# Shaping a nanobody against a DUF3499 family protein

A tryptophan set in a loop stood out at this site on a DUF3499 family protein from Acidimicrobiales. It shared the surface with tyrosines, histidines, leucines, prolines and several arginines, a mixture of rings, greasy side chains and positive charge.

Target sequence: MRRSCARPGCGEPAVVTLSYDYRAATVWLEPLAPEAHPMTHDLCERHAARTAPPRGWQLVMGSATPARPEPLLAS

Starting nanobody (VHH): QVQLVESGGGMVQPGGSLRLSCAASGFTDSYNLMHWVRRAPGKGPEWVSTINYNGRYTSYADSVEGRFTISRDNAKNTLYLQMNSLKPEDTALYYCAKDSYYDYGGFRFYWGQGTQVTVSS

Every structure and outcome here was predicted by computation, and none was tested in the laboratory. Each candidate was made from the best design so far, called the parent, and compared with it. All mutations were in the nanobody, whose 121 residues are numbered sequentially rather than by an antibody scheme.

## 1. Tyr57Asn, Tyr104His and Gly105Ile

With Tyr57Asn in CDR2 and Tyr104His and Gly105Ile in CDR3, the first candidate was predicted to bind about as well as the parent. Two tyrosines became smaller polar residues, and a flexible glycine gained a branched side chain. Neither design could be placed reliably on the target, so there were no contacts to compare, and the starting design stayed the parent.

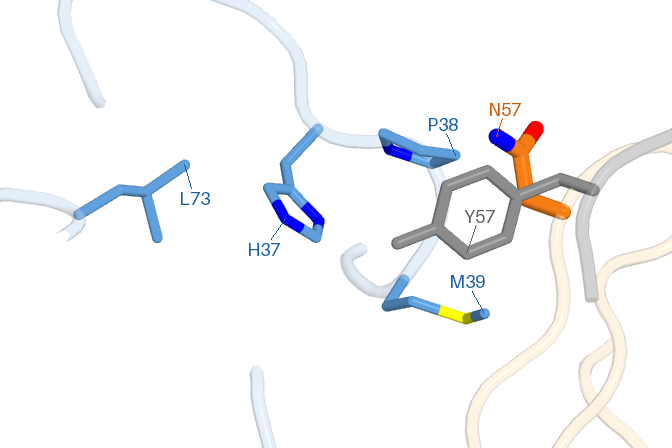
Tyr57Asn, with the old side chain in gray, the new one in orange, and target His37, Pro38 and Met39 in blue. Only one of the repeated predictions is pictured each time, with dashes for its possible hydrogen bonds; the text goes by what most predictions agree on, which may be fewer bonds.

## 2. Gly105Gln

Gly105Gln left predicted binding essentially unchanged. Glutamine offered CDR3 an amide able to donate and accept hydrogen bonds, but the nanobody's position remained uncertain and the mutation was dropped.

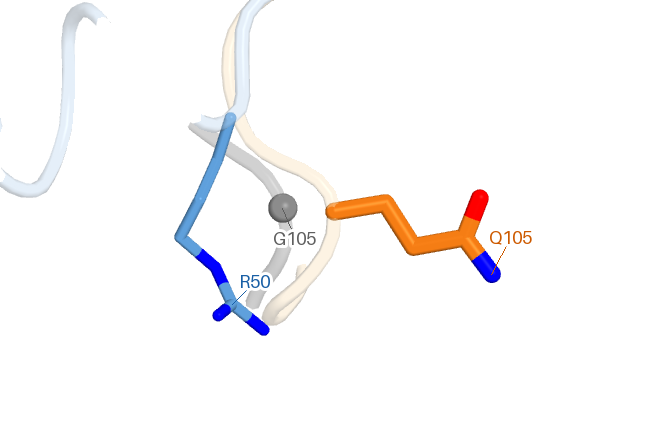
Gly105Gln, shown with target Arg50.

## 3. Phe107Ile

Phe107Ile, also in CDR3, made no appreciable difference to predicted binding. The position stayed hydrophobic, trading a flat ring for a side chain that branches next to the backbone. No dependable binding arrangement emerged, and the parent stood.

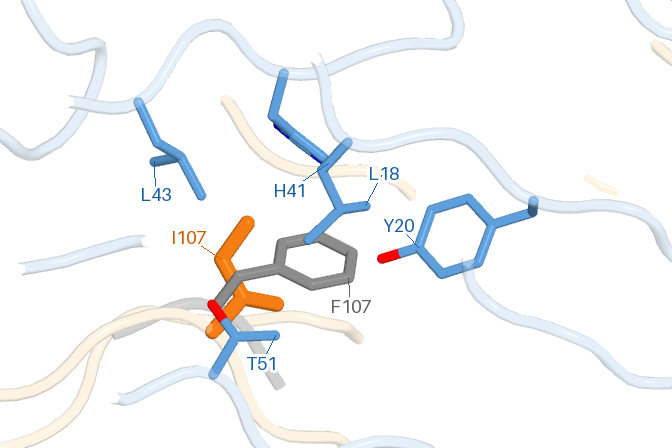
Phe107Ile, shown with target Leu18, Tyr20, His41, Leu43 and Thr51.

## 4. Phe109Leu

The candidate carrying Phe109Leu was predicted to bind much as the parent did. A smaller, nonaromatic side chain late in CDR3 left the complex just as poorly defined, so phenylalanine stayed.

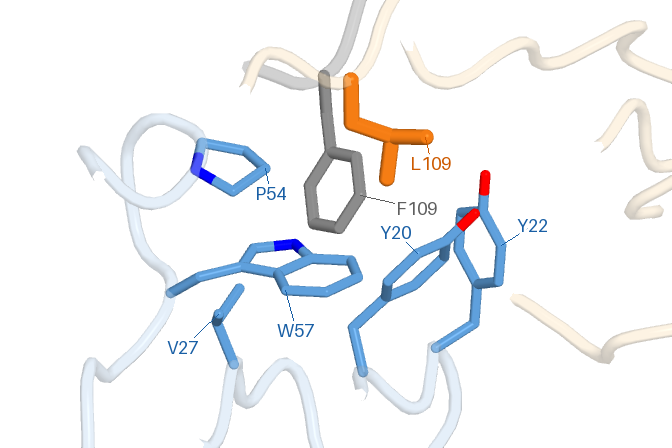
Phe109Leu, shown with target Tyr20, Tyr22, Pro54 and Trp57.

## 5. Tyr104Phe

Predicted binding held about level with Tyr104Phe. This mutation removed only the hydroxyl and preserved the ring. The model still could not locate the nanobody with confidence, and the change was not kept.

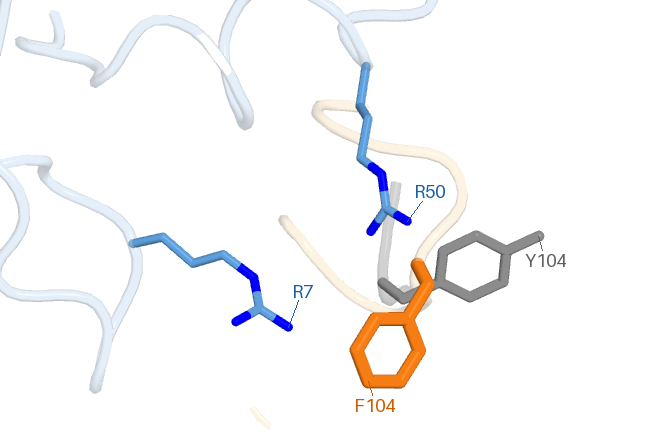
Tyr104Phe, shown with target Arg7 and Arg50.

## 6. Tyr104Leu

With Tyr104Leu, the nanobody was predicted to bind neither more tightly nor more weakly, and the parent was retained. Tyrosine, histidine, phenylalanine and leucine had now all occupied this position without yielding a trustworthy interface.

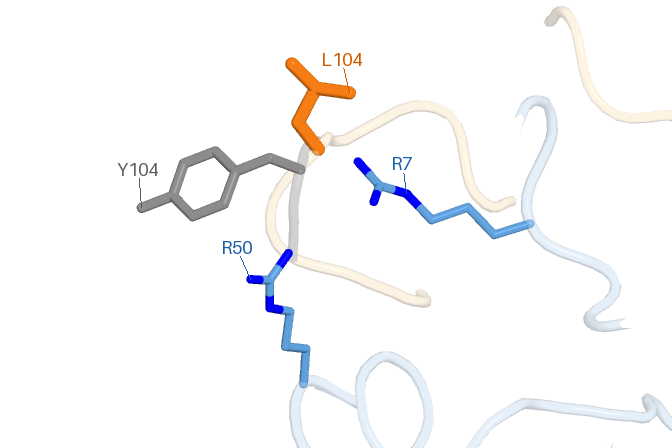
Tyr104Leu, shown with target Arg7 and Arg50.

## 7. Asp99Thr, Gly106Ser and Phe107Tyr

Asp99Thr, Gly106Ser and Phe107Tyr together gave a candidate predicted to bind more weakly. CDR3 lost a negative charge and a glycine while gaining a hydroxyl at each position. Since both placements were uncertain, contacts could not explain the decline, and all three mutations were discarded.

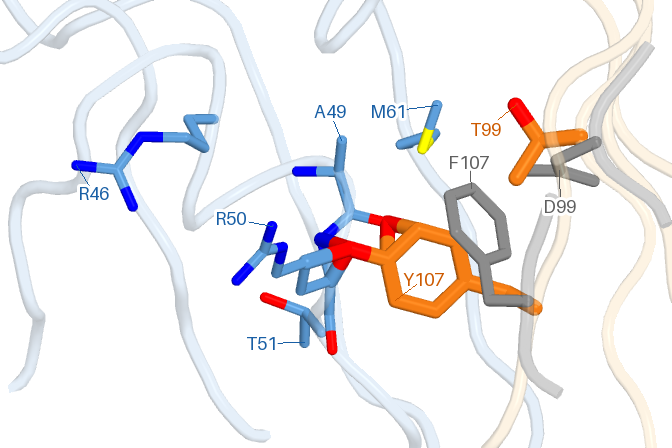
Phe107Tyr and Asp99Thr, with the parent laid onto the candidate's pose and target Arg46, Arg50 and Thr51 drawn.

## 8. Tyr57Phe, Gly106Lys and Phe109Gly

The combination of Tyr57Phe, Gly106Lys and Phe109Gly was predicted to bind more weakly than the parent and was set aside. Adding a lysine could be unhelpful against an arginine-rich target, as could removing a large hydrophobic ring. Without a reliable complex, both explanations remained conjecture.

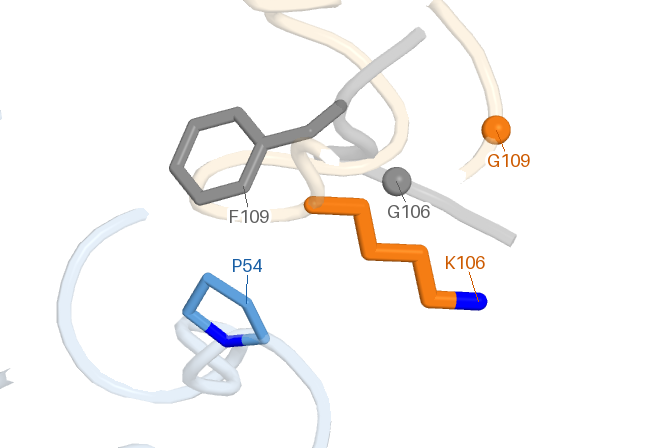
Phe109Gly and Gly106Lys, with the parent laid onto the candidate's pose and target Pro54 drawn.

## 9. Tyr101Phe and Phe107Leu

Carrying Tyr101Phe and Phe107Leu in CDR3, this candidate was predicted to bind far more tightly and became the parent. For the first time the nanobody had a well-defined position. Its Phe101 rested against target Ala6, Arg7, Pro8 and Leu43. Its Leu107 lay on the target's strand residues Leu18 and His41, and used its backbone to hydrogen-bond with target Thr51 and the backbone of Ala52.

Leucine branches farther from the main chain than isoleucine and is smaller than phenylalanine, which may have let it fit while those bonds formed. The mutations arrived together, however, so this comparison could credit neither alone.

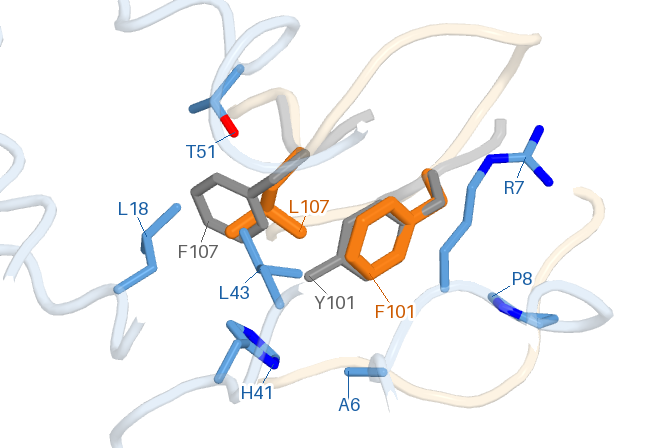
Phe107Leu and Tyr101Phe, shown with target Ala6, Arg7, Pro8, Leu18, His41 and Leu43.

## 10. Leu33Trp and Phe109Trp

When Leu33Trp in CDR1 was paired with Phe109Trp, the nanobody was predicted to bind far more weakly. In the parent, Leu33 touched target Met39 and His41, while Phe109 lay against target Tyr20, Val27, Ala52, Pro53 and Pro54. With two tryptophans the placement became unreliable, suggesting that at least one was too bulky for its surroundings. The pair was rejected.

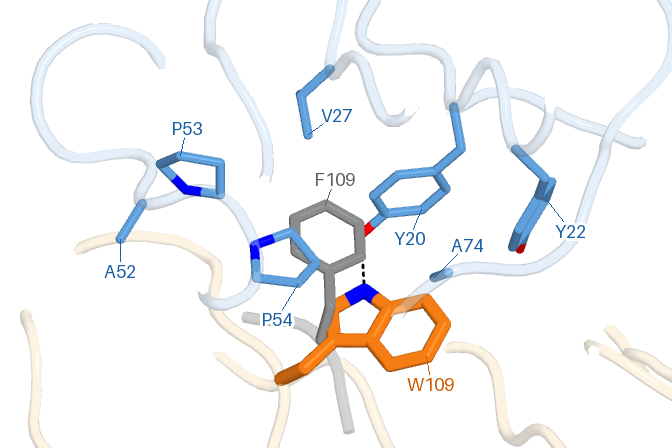
Phe109Trp, shown with target Tyr20, Tyr22, Val27 and Pro54.

## 11. Asp99Val, Gly105Tyr and Leu107Tyr

Much weaker binding was predicted for Asp99Val, Gly105Tyr and Leu107Tyr, and the parent stayed. Its Asp99 had hydrogen-bonded to target Tyr20 and His41, its Gly105 had grazed target Arg7, His47 and Arg50, and its Leu107 had sat on target Leu18 and His41.

The candidate had no settled position. Valine cannot make aspartate's side-chain hydrogen bonds, and either tyrosine might have crowded the interface, so any of the three could have been responsible.

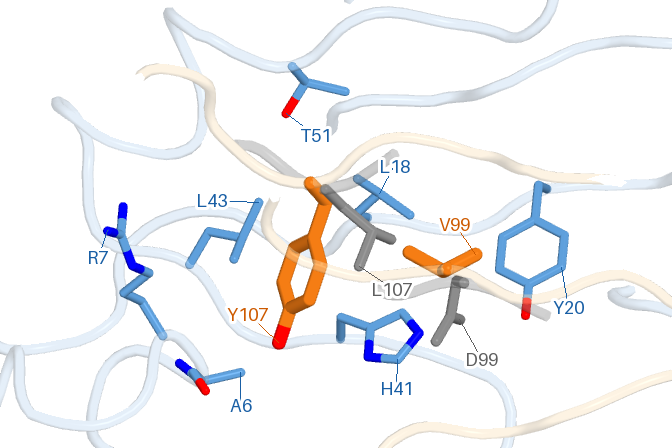
Leu107Tyr and Asp99Val, shown with target Leu18, Tyr20, His41 and Thr51.

## 12. Phe109Trp

With Phe109Trp alone, the candidate was predicted to bind far more tightly, and it replaced the parent. Like phenylalanine, tryptophan contacted target Tyr20 and Pro54, but it exchanged Val27, Ala52 and Pro53 for the aromatic Tyr22 and Trp57 and added a hydrogen bond to Tyr20. A broad ring bearing an NH donor plausibly suited this patch.

Elsewhere, nanobody Trp47 and Thr50 met target Tyr22, and framework Asp62 formed a salt bridge with target Arg23. Nanobody His35 lost its hold on target Tyr20, as did nanobody Val37 on Tyr22. Because candidate 10 differed from this one only by Leu33Trp, that mutation accounted for its decline.

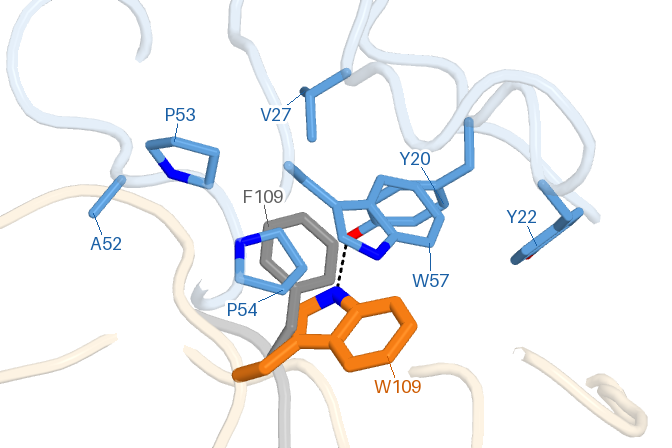
Phe109Trp, shown with target Tyr20, Tyr22, Pro54 and Trp57.

## 13. Gly106Gln

Gly106Gln produced a nanobody predicted to bind more weakly, so glycine was retained. The parent's Gly106 made a main-chain hydrogen bond to the backbone of target Arg50. Glutamine also bonded to that backbone and touched target Ala52, while nanobody Phe101 reached target His47.

However, nanobody Tyr102 lost hydrogen bonds to target Arg7 and Arg50, and nanobody Gly105 lost its bond to Arg7. Glycine probably allowed a loop shape that served its neighbours better.

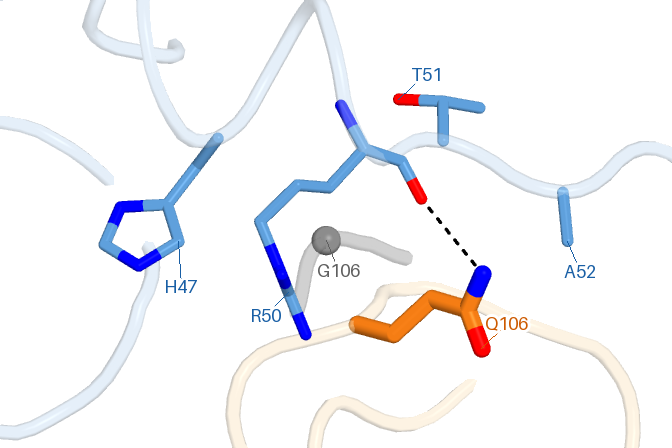
Gly106Gln, shown with target His47, Arg50, Thr51 and Ala52.

## 14. Tyr104Leu, Leu107Gln and Trp109Pro

The candidate with Tyr104Leu, Leu107Gln and Trp109Pro was predicted to bind far more weakly and was discarded. It could no longer be placed with confidence. The parent's Tyr104 had bonded to target Arg50 through its backbone, which leucine could in principle still do. The likelier costs, though not isolated, were a polar glutamine where leucine had met target Leu18, and a rigid proline in place of the ring that had spanned target Tyr20, Tyr22, Pro54 and Trp57.

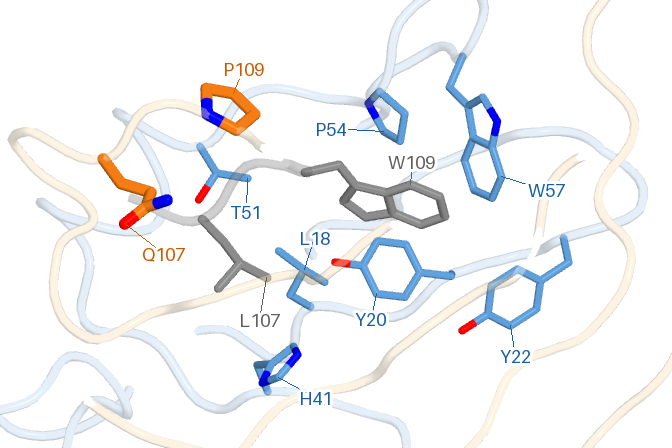
Trp109Pro and Leu107Gln, with the candidate laid onto the parent's pose and target Leu18, Tyr20, His41 and Trp57 drawn.

## 15. Ser59Ile, Phe101Tyr and Tyr104Asp

Tighter binding was predicted for Ser59Ile, Phe101Tyr and Tyr104Asp, and all three were carried forward. In CDR2, Ser59 had only brushed target Met39, whereas the larger, hydrophobic isoleucine pressed against both Met39 and Tyr22. Nanobody Asp104 kept the backbone hydrogen bond to target Arg50 and added salt bridges to the helical Arg46 and Arg50.

The restored Tyr101 still lay on target Ala6, Arg7 and Pro8 but lost Leu43, and nanobody Asn32 gained contact with target His41. Better packing and charge pairing may both have contributed. Tyrosine's return also hinted that Leu107 had mattered more in candidate 9.

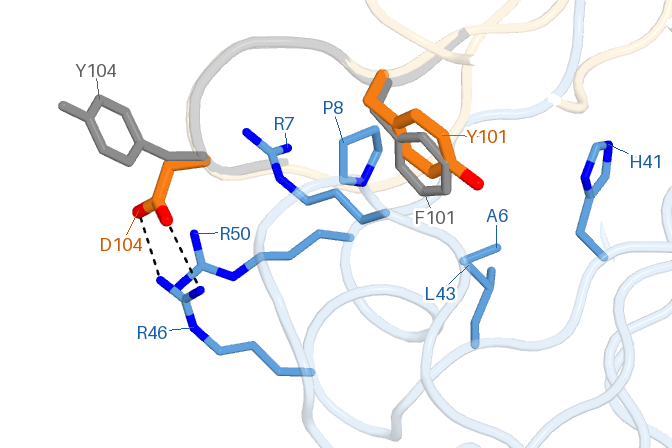
Phe101Tyr and Tyr104Asp, shown with target Ala6, Arg7, Pro8, Arg46 and Arg50.

## 16. Leu33Tyr and Tyr101Phe

With Leu33Tyr and Tyr101Phe, the nanobody was predicted to bind far more weakly, and neither mutation was kept. Its Leu33 had contacted target Tyr20 and Met39. Tyrosine preserved these contacts, added target Pro38 and His41, and hydrogen-bonded to the backbones of Pro38 and Thr40. Nanobody Phe101 regained target Leu43, and nanobody Asp29 touched target Pro8.

Against these gains, nanobody Asn32, Thr50 and Asn52 parted from target His41, Met39 and Pro38, respectively. The contacts did not readily explain so large a drop. Since Phe101 had been tolerated before and Trp33 had not, a bulky ring at position 33 was the likelier cause.

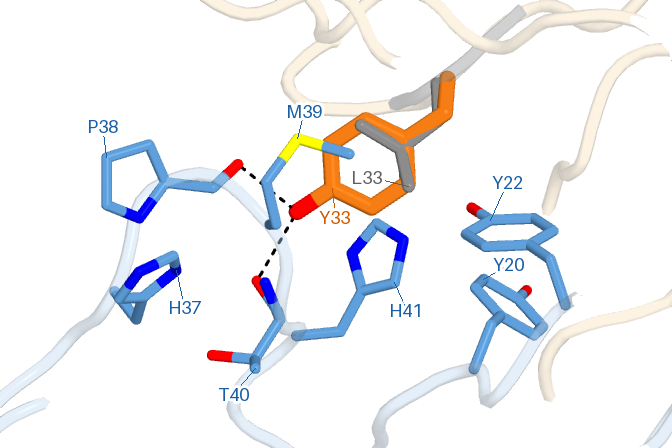
Leu33Tyr, shown with target Tyr20, Pro38, Met39, Thr40 and His41.

## What the predictions favored

Candidate 15 was the best design overall and was predicted to bind far more tightly than the start. It carried Ser59Ile, Tyr104Asp, Phe107Leu and Phe109Trp, and its interface was modelled with confidence.

Final sequence: QVQLVESGGGMVQPGGSLRLSCAASGFTDSYNLMHWVRRAPGKGPEWVSTINYNGRYTIYADSVEGRFTISRDNAKNTLYLQMNSLKPEDTALYYCAKDSYYDDGGLRWYWGQGTQVTVSS

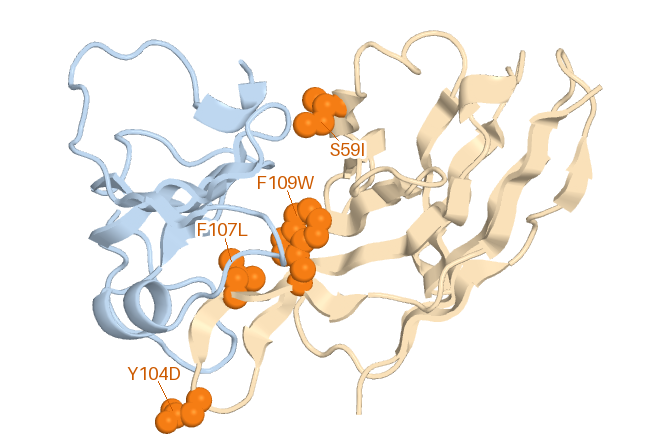
The final complex, with the target in pale blue, the nanobody in pale orange, and side chains that differ from the start as orange spheres.

The predictions favored an interface carried mainly by CDR3. They preferred leucine at 107 against target Leu18 and His41, and tryptophan at 109 among target Tyr20, Tyr22, Pro54 and Trp57. Position 101 accepted phenylalanine or tyrosine, while glycine at 106 appeared to preserve the loop's hydrogen bonds to target Arg7 and Arg50.

The best design also had aspartate at 99 bonding to target Tyr20 and His41, aspartate at 104 facing target Arg46 and Arg50, and a hydrophobic isoleucine at 59 on target Tyr22 and Met39, though none of these choices was tested alone.

At nanobody position 33, the predictions favored keeping leucine and avoiding large rings, even one that made extra contacts. They also went against every candidate that replaced Gly106 or Asp99, put a polar side chain at 107, or reduced 109 to glycine or proline, with most of that evidence coming from combined mutations.